The binder covers a patch rich in aromatic side chains on a bacterial Rieske domain-containing protein. Most of this surface is made of loops, which present phenylalanines, histidines, a leucine and a tryptophan, while strands contribute a second tryptophan and an aspartate.

Target sequence: MYNLKSMNIEATEKIIKKDKEERDITWEFLATVDELKKKGQLTKWIKDHDILLYEYEGEIKAISNVCRHFGGPVGFHKAKNGVFTCLWHNWQFSCKDGSCITHPSLPLRQYDLKIIDGKIYINLLG

The starting design is a 78-residue minibinder: SEMLEILRELLERVKGRERYREIAREIRRQIRKVRRGEVREEEMRRLFRLMGRNFKSIELHRLAGRLASAFYDEYILQ

Predicted structure:
């Protein structure tokens, strides 16, 4: 984690503080579990990401809402039979992992989530 | 052309609305380029992304999808 070349205590403390701050901002608040359960699925805009948030087989998941075809909305309508269908040209994407049924080489990005005390946080960095 | 008709309808629905100001500006630009035969794929795909990201109604999305289809038929398939 730290590649320290300096013998200075202040430089060491600065590096540690920076690393902690970066970890603290990795997780962005996205929504509450209650909000998701009320709506069934929802989309959120956060720091230039268009996020489709949903529950599938007892797991809360997030994928990109941006269709790989021309950029249409993947989650405008609710999923049916484990599949999201883009509103524009009916490209289909699996709820399981965001894979594109219509064009298998063009999956949607999956986002890491963590849930703490009924709050859903998303990792937009990677 | 079908693209021009759809672009004009989209402009009428989004013009004067702050949420869609950038989209309206780009639609006007593309209308001129369609009329001059100067349409570029990169620019049209940028407009599609703006519409997909920002449109809030099913009616606007239907028009956006129709525009994308017309573009494909007229400029990609030939």
């Amino acid at each position: 984690m730290y590649n320290l070349k300096s013998m200075n205590i202040e430089a060491t403390e600065k590096i540690i503080k920076k690393d902690k701050e970066e970890r603290d901002i990795t997780w962005e608040f996205l929504a509450t579990v209650d909000e998701l359960k009320k709506k069934g699925q929802l989309t959120k805009w956060i720091k230039d990401h268009d996020i489709l948030l949903y529950e599938y087989e007892g797991e809360i998941k997030a994928i990109s809402n941006v269709c790989r075809h021309f950029g249409g909305p993947v989650g405008f309508h609710k999923a049916k039979n484990g599949v999201f269908t883009c509103l524009w040209h009916n490209w289909q994407f699996s709820c399981k992992d965001g894979s594109c049924i219509t064009h298998p080489s063009l999956p949607l990005r999956q986002y890491d989530l963590k849930i703490i005390d009924g709050k859903i946080y998303i990792n937009l960095l990677g | 052309s079908e693209m021009l008709e759809i672009l004009r309808e989209l402009l009428e629905r989004v013009k004067g609305r702050e949420r869609y100001r950038e989209i309206a500006r780009e639609i006007r630009r593309q209308i001129r380029k369609v009329r001059r035969g100067e349409v570029r794929e990169e620019e049209m795909r940028r407009l599609f992304r703006l519409m997909g990201r920002n449109f809030k109604s099913i009616e606007l999305h239907r028009l956006a999808g129709r525009l994308a289809s017309a573009f494909y038929d007229e400029y990609i398939l030939q």

Every structure and every effect on binding described here is computed, not measured.

The binder meets the patch with helices 3 and 4. From helix 3, R45 hydrogen-bonds to the backbone of target H69, F48 lies against target F70 and W88, and R53 rests on target W45. From helix 4, I58, H61, A64 and A68 together cover target F70, P73, F76, L87 and W88. Binder H61 also hydrogen-bonds to target W88, and binder G65 and S69 to target H89. Each candidate makes one or more replacements in the template, the best binder design so far.

## Candidate 1: R45I, S57V, G65W

With R45I, S57V and G65W together, predicted binding is far weaker. In the template, R45 bonds to target H69, S57 grazes target F76, and G65 makes a backbone hydrogen bond to target H89. The candidate has no reliably modelled complex. Tryptophan may be too large for the glycine's place, but its effect cannot be separated from the others.

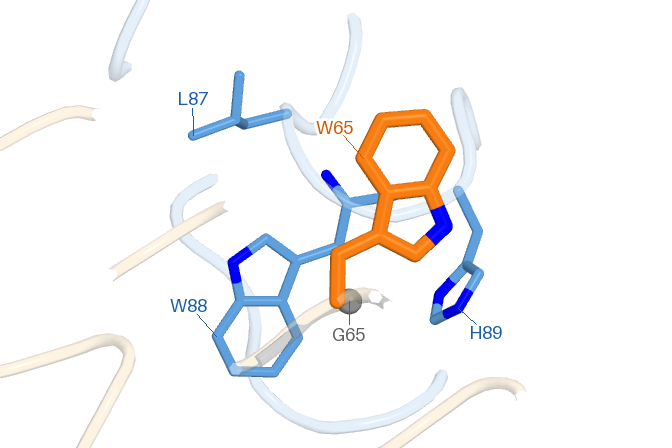
G65W beside target L87, W88 and H89, with the old side chain in gray, the new one in orange and target residues in blue. Dashes in these pictures mark polar contacts in a single prediction; a bond that most other predictions lack is treated as absent in the text.

## Candidate 2: R49K

R49K ranks about the same, and the template stays. The arginine has no lasting contact with the target, and the lysine only brushes target F70. Exchanging one long, positive side chain for another seems to matter little here.

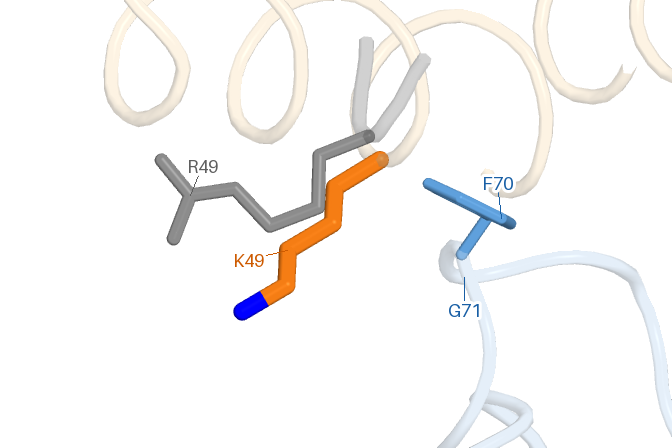
R49K with target F70 and G71.

## Candidate 3: G65I

G65I is expected to hurt. Isoleucine gains contact with target W88, but the backbone hydrogen bond to target H89 disappears, as does the bond from binder S69 to that histidine. The branched side chain probably holds helix 4 too far from the loop.

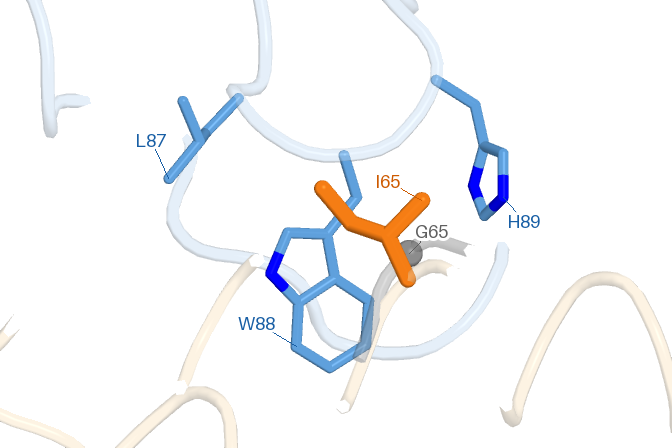
G65I with target L87, W88 and H89.

## Candidate 4: N54E

N54E is predicted to bind better and enters the template. Neither residue at this helix 3 position touches the target consistently, so the contacts do not explain the gain. Glutamate generally suits a helix better than asparagine, which may contribute.

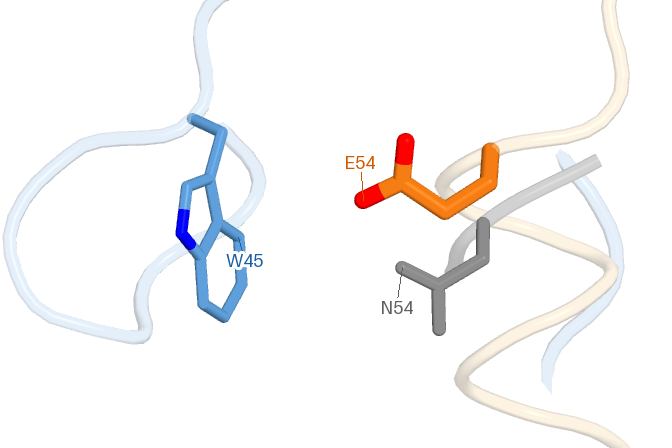
N54E with target W45.

## Candidate 5: G52F

G52F makes the design far less likely to bind, by the model. The glycine, on helix 3, lightly touches target G71, P73 and W88, and with phenylalanine the binder cannot be placed with confidence. A glycine with little contact may still mark a close approach that leaves no room for a ring.

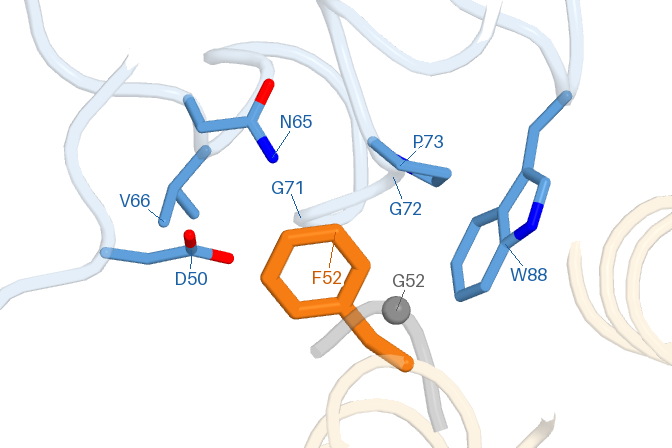
G52F among target residues including V66, G71, P73 and W88.

## Candidate 6: S69D

Predicted binding is far stronger with S69D, which is carried forward. Serine and aspartate both hydrogen-bond from helix 4 to target H89. The partner is unchanged, so the gain plausibly comes from the quality of the bond: a charged carboxylate is a better acceptor for a histidine NH than a hydroxyl is.

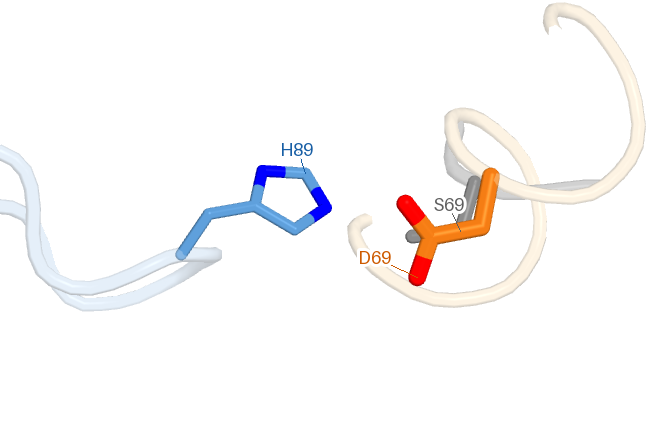
S69D with target H89.

## Candidate 7: F48Y, R53K, F71T

The combination of F48Y, R53K and F71T ranks far worse. Binder Y48 still meets target F70 and W88, and K53 still meets target W45, but T71 loses the contact that F71 makes with target F70. That loss may be costly, as may a tyrosine hydroxyl among nonpolar rings, though neither is tested alone.

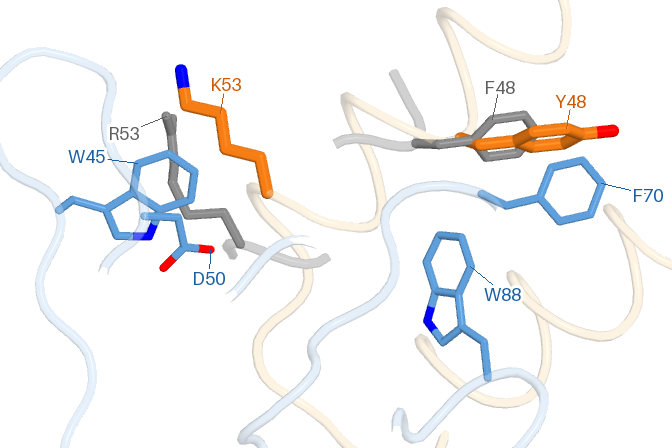
F48Y and R53K with target W45, D50, F70 and W88.

## Candidate 8: R45P, I58V, A64S

Together, R45P, I58V and A64S weaken predicted binding. Proline gives up the arginine's contacts with target H69 and F70, and may disturb helix 3. Valine only skims target F76, H77 and L87, whereas isoleucine sits against F76. Serine keeps the contact with target W88, which binder M51 now also touches. No single replacement can be blamed.

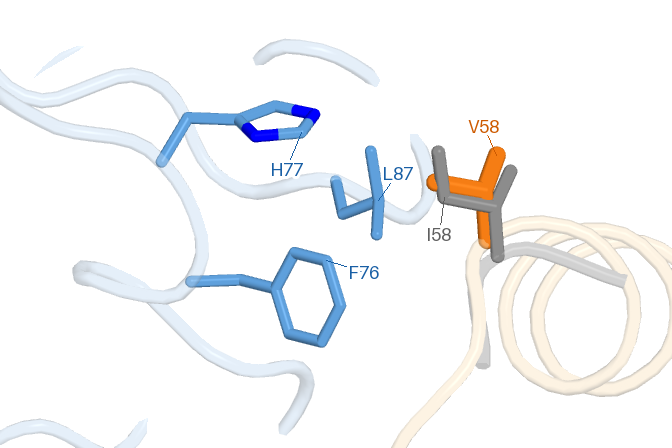
I58V with target F76, H77 and L87.

## Candidate 9: R53M

R53M is predicted to bind worse. Methionine keeps the arginine's contact with target W45 and adds one with target D50, so lost packing is not an evident cause. Removing a positive charge near an aspartate might matter, but the arginine shows no salt bridge there, and the reason remains uncertain.

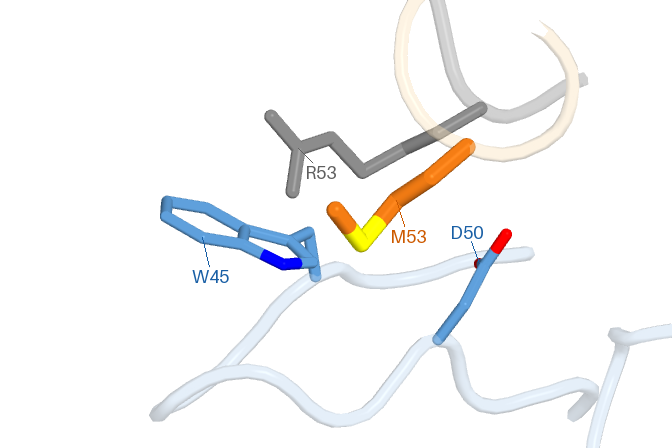
R53M with target W45 and D50.

## Candidate 10: L10I, G65A, Y72E

L10I, G65A and Y72E are jointly expected to help, and all three join the template. Position 10, on helix 1, has no regular target contact before or after, and E72 lies against target F70 as the tyrosine does. Alanine reaches target W88 while keeping the backbone hydrogen bond to target H89 that isoleucine loses. A methyl group may be just the size that fits, although the gain belongs to the set.

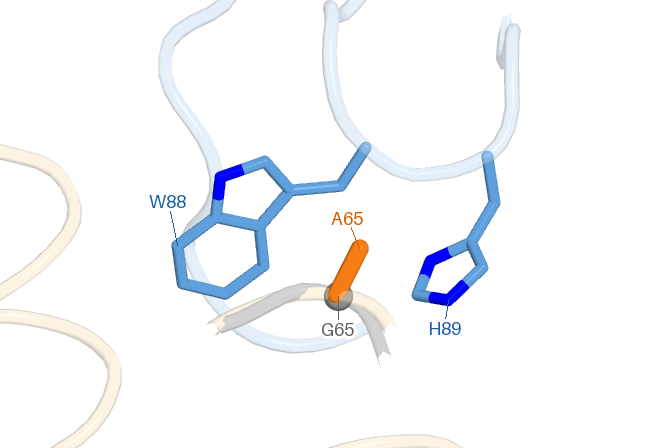
G65A with target W88 and H89.

## Candidate 11: R53L

R53L leaves predicted binding essentially unchanged and is not kept. Like methionine, leucine retains target W45 and adds target D50; binder M51 also gains contact with target W88. Since leucine is uncharged too, charge alone cannot explain the result for R53M.

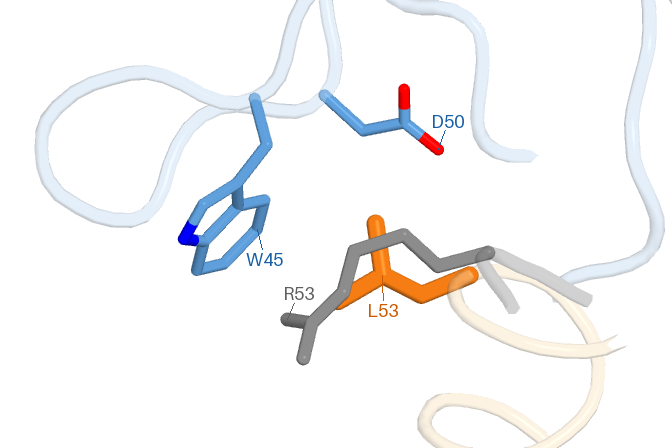
R53L with target W45 and D50.

## Candidate 12: I58L

I58L ranks level with the template, which keeps its isoleucine. Leucine preserves the contact with target F76 and extends to target L87. Either isomer appears to suit this nonpolar spot, and an added contact need not improve a design.

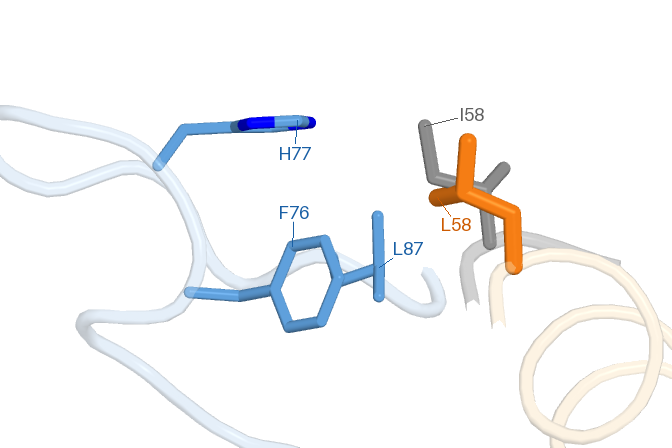
I58L with target F76, H77 and L87.

## Candidate 13: R45L, R62M, E72Y

By the model, a design with R45L, R62M and E72Y is less likely to bind. Leucine stays against target F70 but cannot make the arginine's hydrogen bond to the backbone of target H69. Binder M62 gains contact with target L87, and position 72 touches target F70 either way. The missing bond is a plausible cause, but restoring the tyrosine may also count.

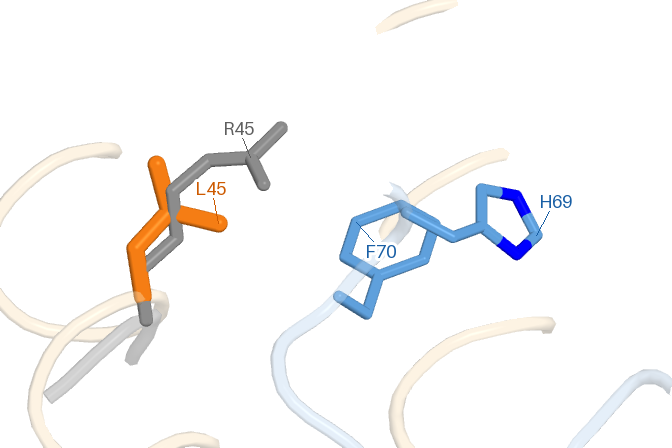
R45L with target H69 and F70.

## Candidate 14: A68I

Predicted binding is weaker with A68I. Alanine touches only target F70, while isoleucine also reaches target W88 and H89, and binder M51 meets W88 as well. However, binder R45 loses its bond to target H69. Extra bulk on helix 4 seems to shift the interface at the expense of a bond from helix 3.

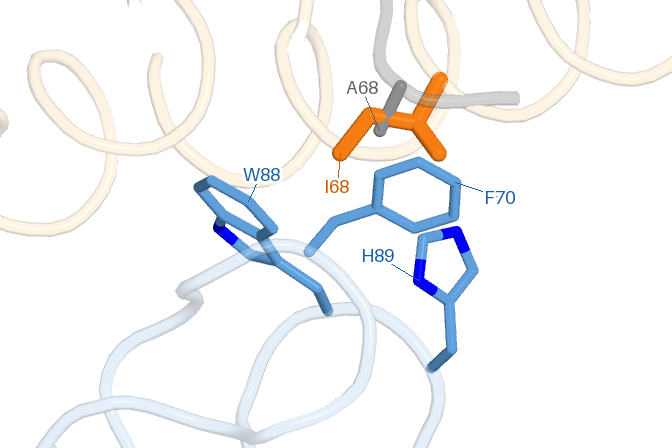
A68I with target F70, W88 and H89.

## Candidate 15: E59Y

E59Y is expected neither to help nor to hurt, and is left out. Although the position lies on helix 4, neither glutamate nor tyrosine makes a persistent contact with the target, so the new ring apparently has nothing to engage.

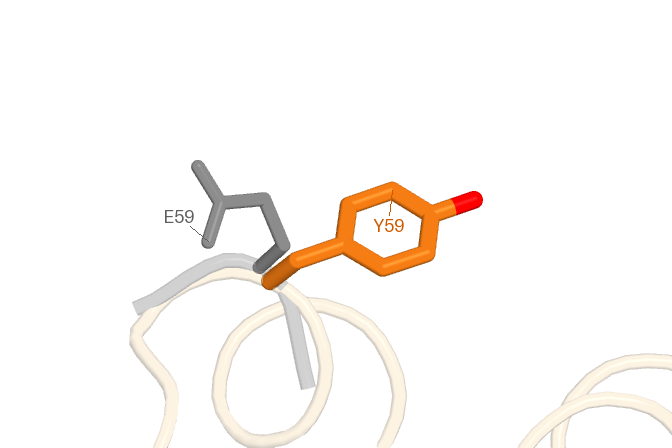
E59Y, with no target residue near enough to draw.

## Candidate 16: F48M, A68L, F71H

With F48M, A68L and F71H, the design is predicted to bind far worse. Binder positions 48, 71 and 72 all lose target F70, while L68 spreads across target H69, F70, W88 and H89. Binder R45 loses its bond to target H69, and R49 its contact with target V66. A new bond from binder E72 to target H69 and added packing of binder D69 on target H89 do not compensate. The replacements appear jointly to disrupt the arrangement around F70.

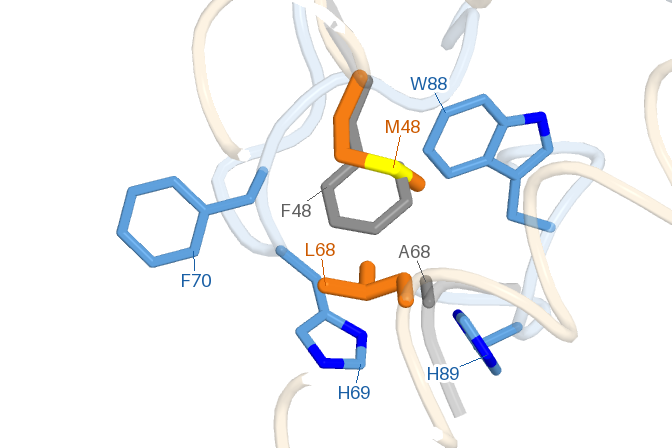
A68L and F48M with target H69, F70, W88 and H89.

## Candidate 17: G52M, A64V, A68L

G52M, A64V and A68L together are expected to hurt greatly. In the template, G52 lies near target G71, P73 and W88, A64 meets W88, and A68 meets target F70. No dependable bound arrangement emerges for the candidate. All three replacements enlarge small residues facing the target, so crowding is a reasonable inference.

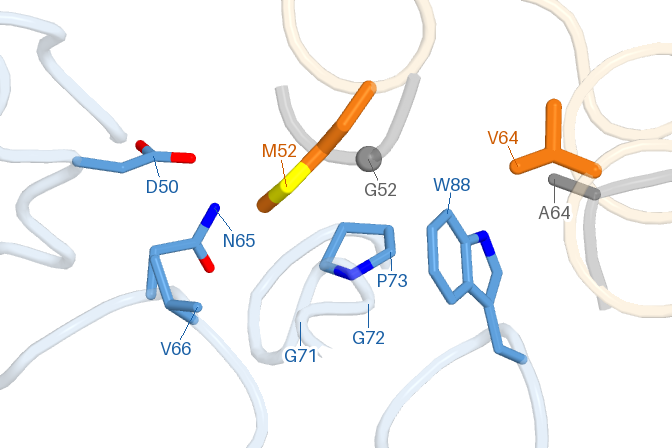
G52M and A64V among target residues including G71, P73 and W88.

## Candidate 18: R35E

R35E makes no appreciable difference to predicted binding, and the template stands. Neither side chain at this helix 2 position has a stable target contact, which probably explains why even a charge reversal is tolerated.

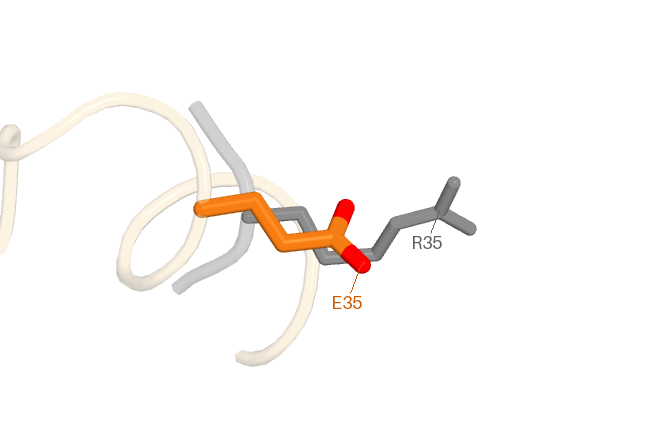
R35E, with no target residue close enough to show.

## The resulting design

The best design is candidate 10, which carries L10I, N54E, G65A, S69D and Y72E. It ranks far better than the start, and its interface is predicted with confidence.

Final sequence: SEMLEILREILERVKGRERYREIAREIRRQIRKVRRGEVREEEMRRLFRLMGREFKSIELHRLAARLADAFEDEYILQ

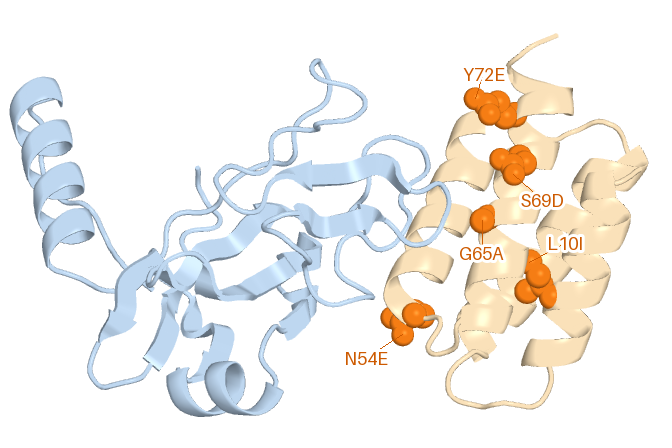
The whole final complex, with the target in pale blue, the binder in pale orange and side chains that differ from the start as orange spheres.

## What this target wants

The predictions favor a binder that surrounds target F70 and W88 and hydrogen-bonds to the loops carrying them. Binder F48 and F71 supply aromatic packing, although both are replaced only in combinations. Binder H61, never varied, bonds to target W88 and touches its neighbours. Isoleucine or leucine at binder position 58 covers target F76, and arginine or leucine at 53 suits target W45 better than methionine.

Among polar contacts, the clearest predicted preference is for aspartate at binder position 69, facing target H89. Arginine at 45 also looks worth keeping, since every candidate that loses its bond to the backbone of target H69 ranks worse. Glutamate at binder position 54 is favored without a steady contact.

The predictions disfavor bulk where the helices come close to the target. They support glycine at binder position 52, glycine or alanine at 65, alanine at 68 and, less directly, alanine at 64. Larger side chains at 65 and 68 can add contacts and still weaken predicted binding, apparently by displacing hydrogen bonds that are already in place.